# Mutations at the interface of a nanobody and a CobE/GbiG domain protein

The target is a CobE/GbiG C-terminal domain-containing protein from Acetobacter estunensis, and the binder is a nanobody (VHH).

Target: MVRGEGDGRMIVAGIGCRPGISADNVVELVAQMQQQAGVSANVLAIPAFRQEEPGLAEAAERLSLPVRVLDLEILRSRQGECVSVSDAARKAHGLASVAEACALAGAGKGSILLAPREKGRDVTCALAKRLVRTGDES

Starting nanobody: QVQLVETGGGLVQAGGSLRLSCATSGFTSNIYSMGWYRQAPGKERELVASIIREVIILYADSVKGRFTISRDNAKNTISLEMNSLKPDDTAVYYCNIIPRGGDGKQNWGQGTQVTVSS

Backbone model:
């Protein structure tokens, strides 16, 4: 029986990026985000429209993170929970932030942002945490 | 302009208590989260406690049961009551706010030093 302890600690790094993104840029930004937020990510969440980027696959390997691929429609369903506003992402994809939507969607329904979108070289990243309702109210 | 000012740090003996306050100003939009982080020398900054969407309270496992975060919206302050302090709690404590609908940037104070002697 799988206990819910792991669920209460799930941290998802959500990624937005330009085509041709290098793995170095992704790894650097994720490490920076983890350092500044004081957490380690457990999952790398990426948008389906970037799922074939070799740089993202390589970054996930170097970070030892499983990849969660999120369809655009799912990302749009989390738009109201994003805290950053990008006119370009909104016009192109109907998203306030690709990175924040990926983090929230990757962490699941009812998740919250721990770190809003930050920009690296050709990459953006946000961190989200899955909430565990039972027994966690303080 | 957004400003966060931490106060209440200092030197305290192990087992003692301390209360941190963070005065906030310049916010005109909804606040997504507010909280406390800490960074000890040579260590990564870590989340200590936060209030998200006004009702969700998170604590780091290492402080659960000893620390209490609270807010006073009328005074625009957030506080961290720290009890049963241990030397491992020694760090610079930072206040943090994430507003909604802006550029998404987190807002940090300059920090206040807490030193717990054994």
């Amino acid at each position: 029986m799988v206990r819910g302890e792991g669920d209460g600690r799930m941290i998802v790094a959500g990624i937005g990026c330009r085509p041709g993104i290098s793995a170095d840029n992704v790894v650097e930004l994720v490490a920076q985000m983890q350092q500044q937020a004081g957490v380690s990510a457990n999952v790398l969440a990426i948008p389906a429209f970037r799922q074939e980027e070799p740089g993202l696959a390589e970054a996930a390997e170097r970070l030892s993170l499983p990849v969660r691929v999120l369809d655009l429609e799912i990302l749009r369903s989390r738009q109201g929970e994003c805290v950053s506003v990008s006119d370009a992402a909104r016009k192109a994809h109907g998203l306030a932030s690709v990175a924040e939507a990926c983090a929230l969607a990757g962490a699941g329904k009812g998740s919250i942002l721990l770190a809003p979108r930050e920009k690296g070289r050709d990459v953006t990243c946000a961190l989200a945490k899955r909430l565990v309702r039972t027994g966690d109210e303080s | 302009q957004v400003q966060l000012v931490e106060t209440g740090g200092g030197l305290v003996q192990a087992g003692g208590s301390l209360r941190l306050s963070c005065a906030t100003s310049g916010f005109t939009s909804n606040i997504y989260s507010m909280g406390w982080y800490r960074q000890a020398p040579g260590k990564e900054r870590e989340l200590v406690a936060s209030i998200i969407r006004e009702v969700i309270i998170l604590y780091a496992d290492s402080v659960k049961g000893r620390f209490t975060i609270s807010r006073d919206n009328a005074k625009n302050t957030i506080s961290l009551e720290m009890n049963s302090l241990k030397p491992d709690d020694t760090a610079v404590y930072y206040c943090n706010i994430i507003p909604r609908g802006g550029d998404g940037k987190q807002n940090w104070g300059q920090g206040t030093q807490v030193t717990v002697s054994s």

The site spans the target's C82–V85 loop, the I112–L114 strand, the P116–E118 loop and nearby helical residues, including Q35–A37. All structures and effects on binding described here come from computation rather than experiment. Numbering is sequential along each chain and follows no antibody scheme. Mutated residues always belong to the binder, and their contact partners to the target. Each variant is made from, and compared with, the working design, the best obtained up to that point.

## G101N and G102S

In CDR3, G101 and G102 form backbone-to-backbone hydrogen bonds with target V83 and V85, respectively. With asparagine and serine in their places, the nanobody is predicted to bind worse. No reliable pose emerges. The mutations may disturb the backbone pairing, though their effects cannot be separated.

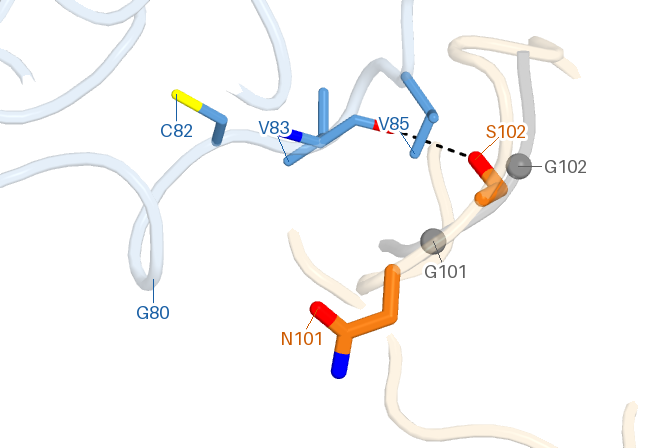
G101N and G102S near target V83 and V85, with old side chains in gray, new ones in orange and target residues in blue. Here and below, any dashes link polar atoms that lie close in one sampled model; some don't hold up in repeat predictions, and the text doesn't count them.

## Y32W

Y32 in CDR1 rests against target V83 and L113 and hydrogen-bonds to the L113 backbone. The tryptophan variant is predicted to bind far more weakly and cannot be placed with confidence. Its larger ring, which lacks a hydroxyl, may be unable to reproduce tyrosine's fit.

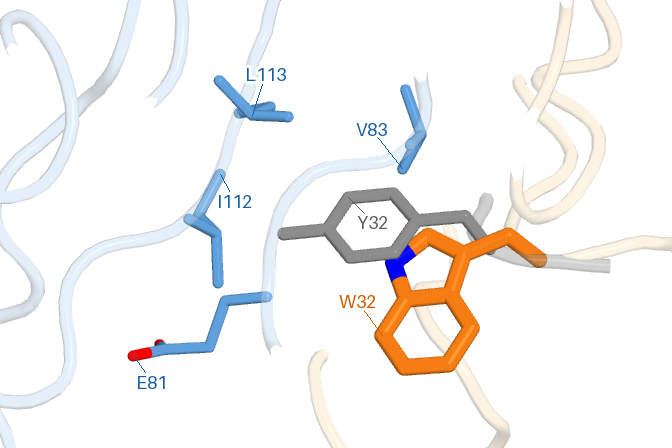
Y32W laid onto the earlier pose, beside target E81, V83, I112 and L113.

## L58F

Phenylalanine replaces L58, a CDR2 residue lying against target K129. Predicted binding is essentially unchanged, and the mutation is not kept. In a shifted pose, F58 meets target V39 and L114, while binder L47 gains a backbone hydrogen bond with target Q36. One set of contacts seems to be traded for another of similar worth.

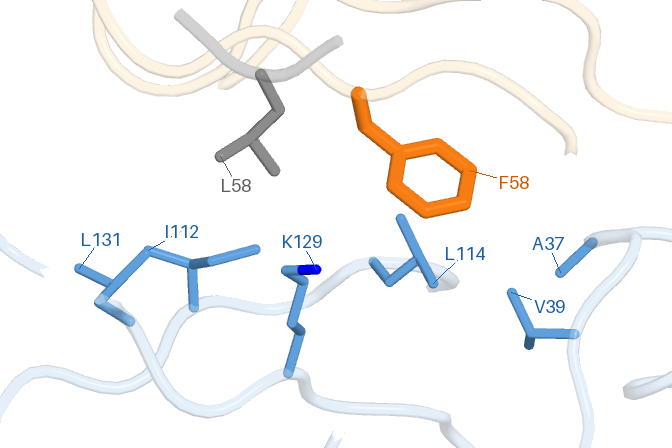
L58F among target V39, L114, K129 and L131.

## G102V and G104M

Two CDR3 glycines receive hydrophobic side chains: G102, paired with the target V85 backbone, and G104, which only grazes V83, S84 and P116. The result is predicted to bind much worse. Without a dependable pose, the contacts cannot explain the loss or assign it to either mutation.

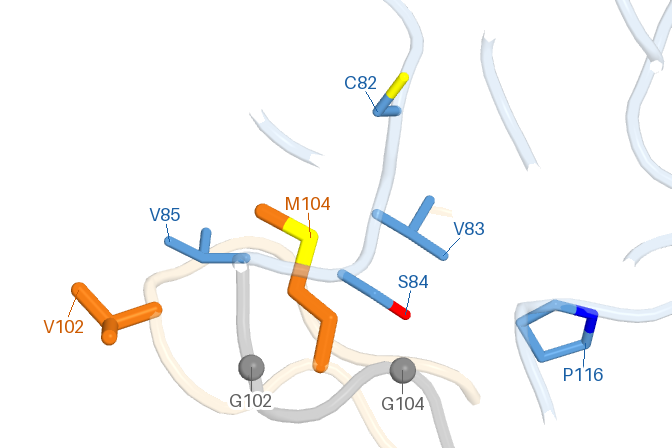
G102V and G104M beside target C82–V85 and P116.

## I98Y

I98 in CDR3 contacts target P116. With tyrosine here, the nanobody is predicted to bind more tightly, and this variant becomes the working design.

Y98 keeps P116, reaches V83 and S84, and hydrogen-bonds to the R117 backbone. The gain probably arises because the ring bridges two target loops while also offering a polar group. As the pose shifts, binder Y32 meets target P116 and binder Q106 leaves it. Framework residues Y37 and E44 settle against target Q36 and Q35, respectively.

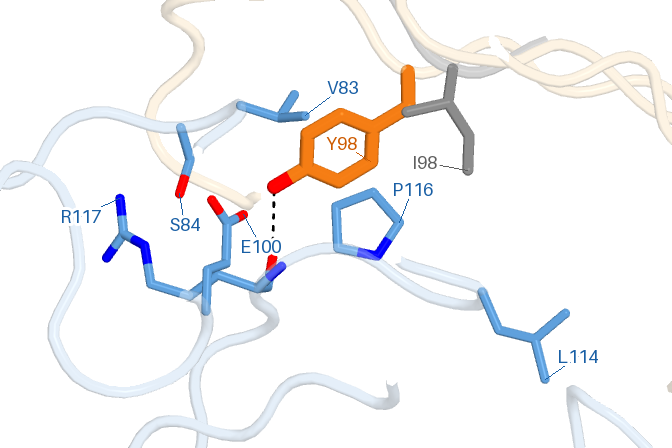
I98Y with target V83, S84, P116 and R117.

## I52M and G104R

I52 in CDR2 lightly brushes target I112 and L113, as G104 does R117 and E118. Substituting methionine and arginine gives a variant predicted to bind far worse, with no trustworthy pose. Such faint original contacts do not account for the drop, but they show that lightly engaged positions are not necessarily free to change.

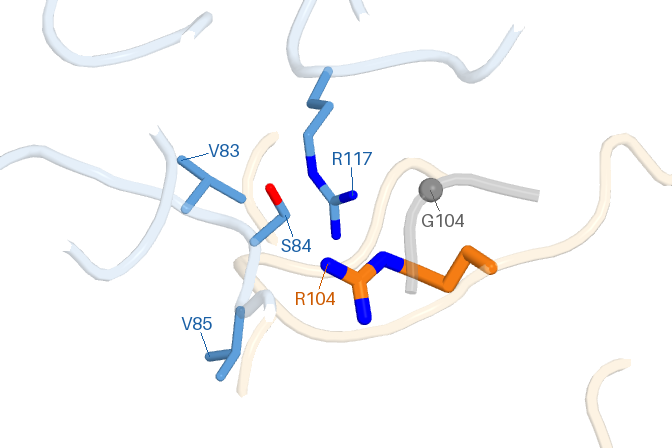
G104R laid onto the earlier pose, near target V83–V85 and R117.

## Y98I and G104A

Y98, which engages target V83, S84, P116 and R117, reverts to isoleucine, while G104, at the edge of R117 and E118, becomes alanine. This combination is predicted to bind more weakly.

The pose shifts, with I98 against L114 and P116, and A104 against V83. The hydrogen bond from position 98 disappears, as do the contacts recently gained by binder Y32, Y37 and E44. Loss of tyrosine is the likely cause, since the change largely mirrors I98Y.

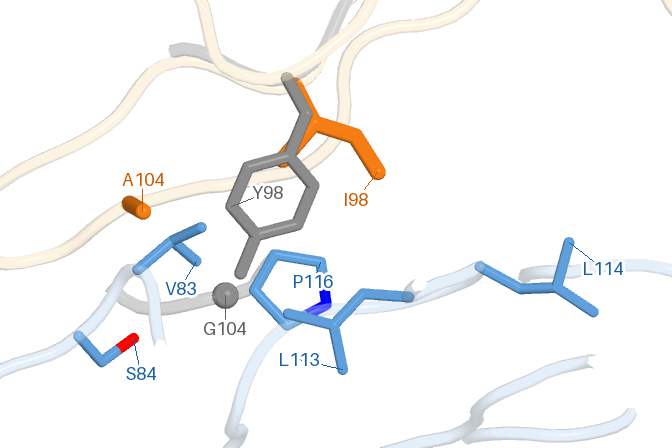
Y98I and G104A near target V83, L114 and P116, with the old binder laid onto the new pose.

## Y32N

In the working design, Y32 touches target V83, L113 and P116 and retains its bond to the L113 backbone. The asparagine variant is predicted to bind much more weakly, and its placement is uncertain. An amide can form hydrogen bonds, but presumably lacks the reach and packing surface needed here.

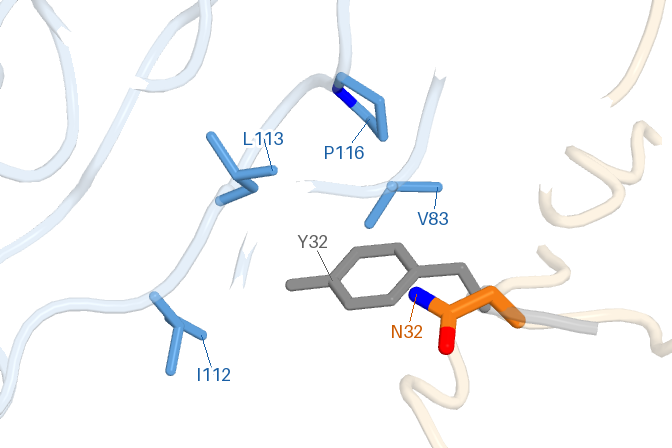
Y32N laid onto the earlier pose, among target V83, L113 and P116.

## Y98L

Leucine replaces the tyrosine that spans target V83, S84 and P116 and bonds to R117. This single mutant is predicted to bind worse. L98 holds V83 and P116 but gives up S84 and the hydrogen bond, and the framework loses contacts with target Q36. A salt bridge gained between binder R53 and target E81 does not compensate. Hydrophobicity alone appears to supply only part of tyrosine's benefit.

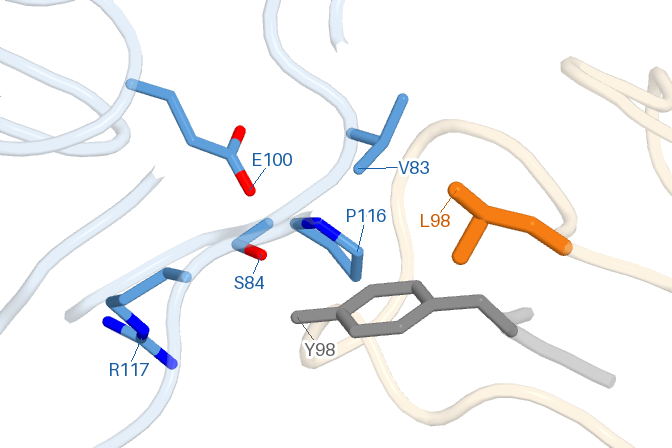
Y98L beside target V83, S84, P116 and R117.

## Y98R and G104S

Arginine takes the place of Y98 between target V83 and P116, and serine that of G104, which skims R117 and E118. Together they yield a nanobody predicted to bind far worse, with no convincing pose. A charge may be poorly accommodated between these nonpolar residues, although the serine could also contribute.

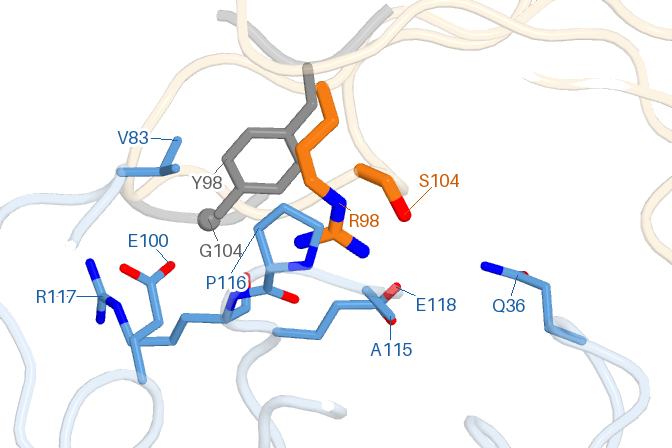
Y98R and G104S laid onto the earlier pose, near target V83, E100 and P116–E118.

## I56F and Y98A

I56 in CDR2, which lies against target I112, becomes phenylalanine, and Y98 is cut back to alanine at its site by V83, S84, P116 and R117. The variant is predicted to bind more weakly. It adopts a different pose, with F56 on target A57, E58 and E61, and A98 scarcely reaching V67. Removing the tyrosine may release an anchor, but neither mutation is tested alone.

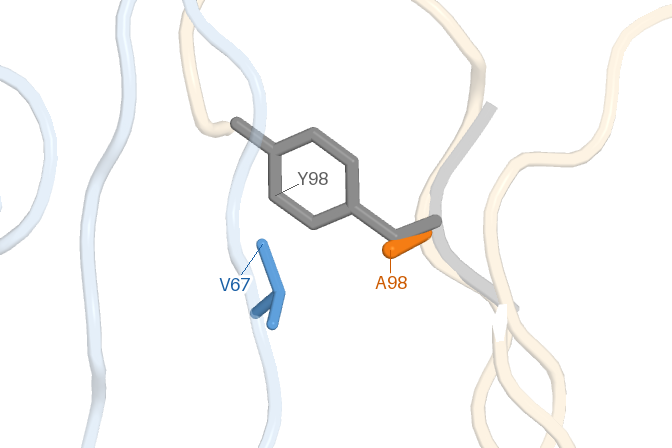
Y98A near target V67, with the old binder laid onto the new pose.

## Y32L

Leucine is substituted for Y32, the partner of target V83, L113 and P116. The nanobody is predicted to bind much worse and has no well-defined pose. Leucine is nonpolar but offers neither a flat ring nor a side-chain hydrogen bond, either of which may matter.

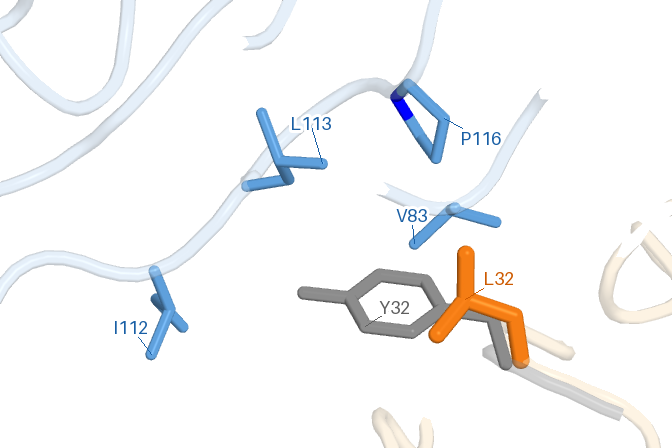
Y32L laid onto the earlier pose, beside target V83, L113 and P116.

## Y98W and G102R

Y98, bridging target V83 and P116, grows to tryptophan, while G102, bonded to the V85 backbone, becomes arginine. This double mutant is predicted to bind far more weakly. Its pose is too uncertain to show whether the bulkier ring, the added charge or both are responsible.

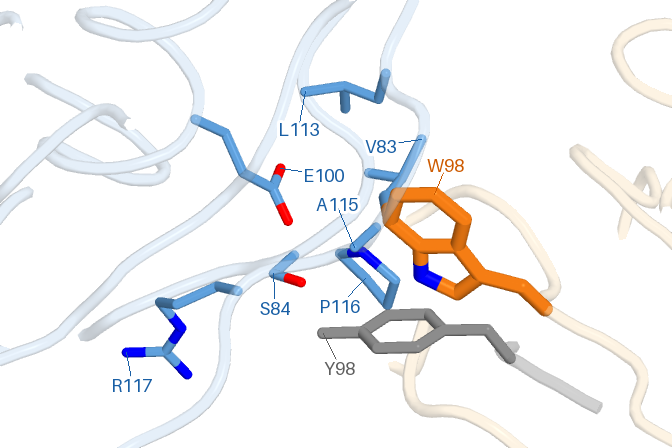
Y98W among target V83, S84, P116 and R117.

## Y32W in the presence of Y98

Tryptophan again replaces Y32, which now contacts target P116 as well as V83 and L113. Once more the variant is predicted to bind far worse and lacks a reliable pose. The same result with either I98 or Y98 suggests a constraint local to position 32.

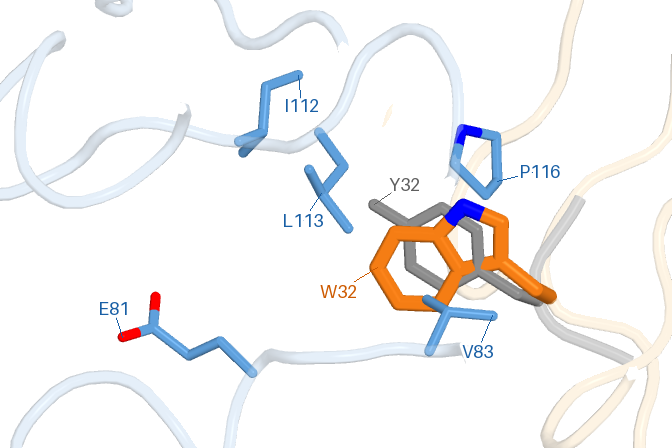
Y32W with target E81, V83, L113 and P116.

## Y32I

Isoleucine puts a β-branched side chain where Y32 meets target V83, L113 and P116. The resulting nanobody is predicted to bind much more weakly, and its contacts cannot be assigned. Taken with tryptophan, asparagine and leucine, this implies that the site favors tyrosine's particular combination of ring size and hydroxyl.

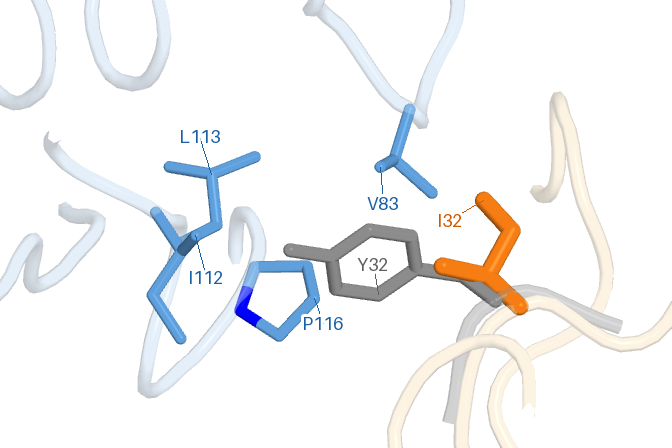
Y32I laid onto the earlier pose, near target V83, L113 and P116.

## G102Y and G104A

Tyrosine replaces G102, the backbone partner of target V85, and alanine replaces G104, in marginal contact with R117 and E118. This variant is predicted to bind far more tightly and becomes the working design.

Y102 lies against V85 and hydrogen-bonds to D87, while A104 contacts S84. Binder G101 takes over the backbone bond with target V85, and binder R100 meets target V83, although binder D103 loses a hydrogen bond to target R117. CDR3 thus seems to add side-chain packing while preserving its backbone pairing. Neither mutation is tested alone on the working design, so the credit belongs to the pair.

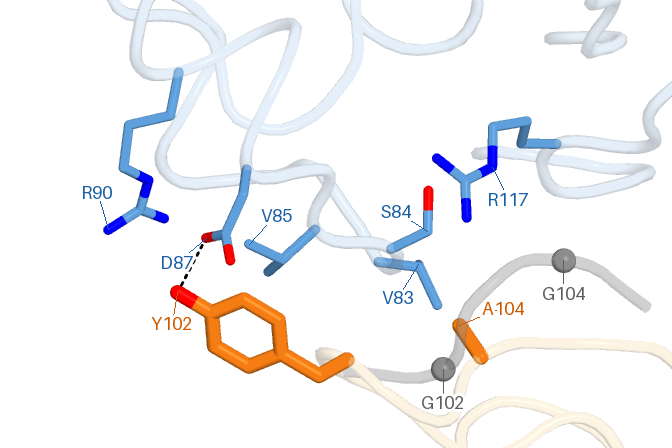
G102Y and G104A beside target S84, V85, D87 and R90.

## The final design

The best design overall carries I98Y, G102Y and G104A and is predicted to bind far better than the starting nanobody, with a confidently modelled interface.

Final nanobody: QVQLVETGGGLVQAGGSLRLSCATSGFTSNIYSMGWYRQAPGKERELVASIIREVIILYADSVKGRFTISRDNAKNTISLEMNSLKPDDTAVYYCNIYPRGYDAKQNWGQGTQVTVSS

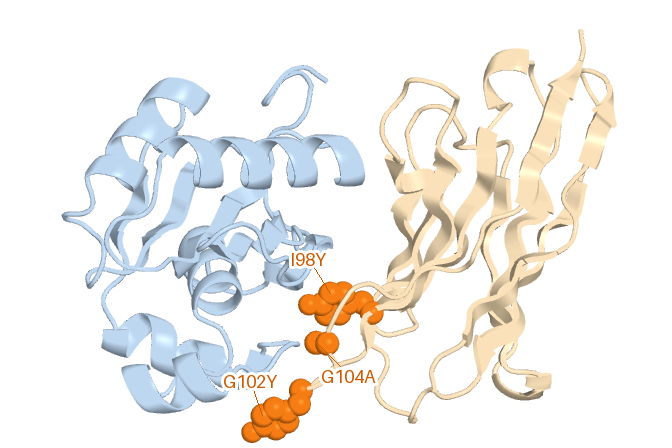
The whole final complex, with the target in pale blue, the binder in pale orange and side chains that differ from the start as orange spheres.

## What the target wants from a binder

The predictions favor three binder tyrosines that each combine packing with a hydrogen bond. Y32 and Y98 both cover target V83 and P116, bonding to the backbones of L113 and R117, respectively. Y102 covers target V85 and bonds to D87, accompanied by a small alanine at binder position 104. Binder G101 pairs with the backbone of target V83 and V85. Around this core, binder I52 and I56 supply nonpolar contact with target I112, and the framework rests on target Q35 and Q36.

The clearest change to avoid is replacing Y32, whether with a larger aromatic, an aliphatic or a small polar residue. At position 98, isoleucine and leucine are predicted to bind more weakly than tyrosine. Alanine, arginine or tryptophan at 98, asparagine at 101, serine, valine or arginine at 102, and long side chains at 104 are also disfavored, though that evidence comes only from paired mutations.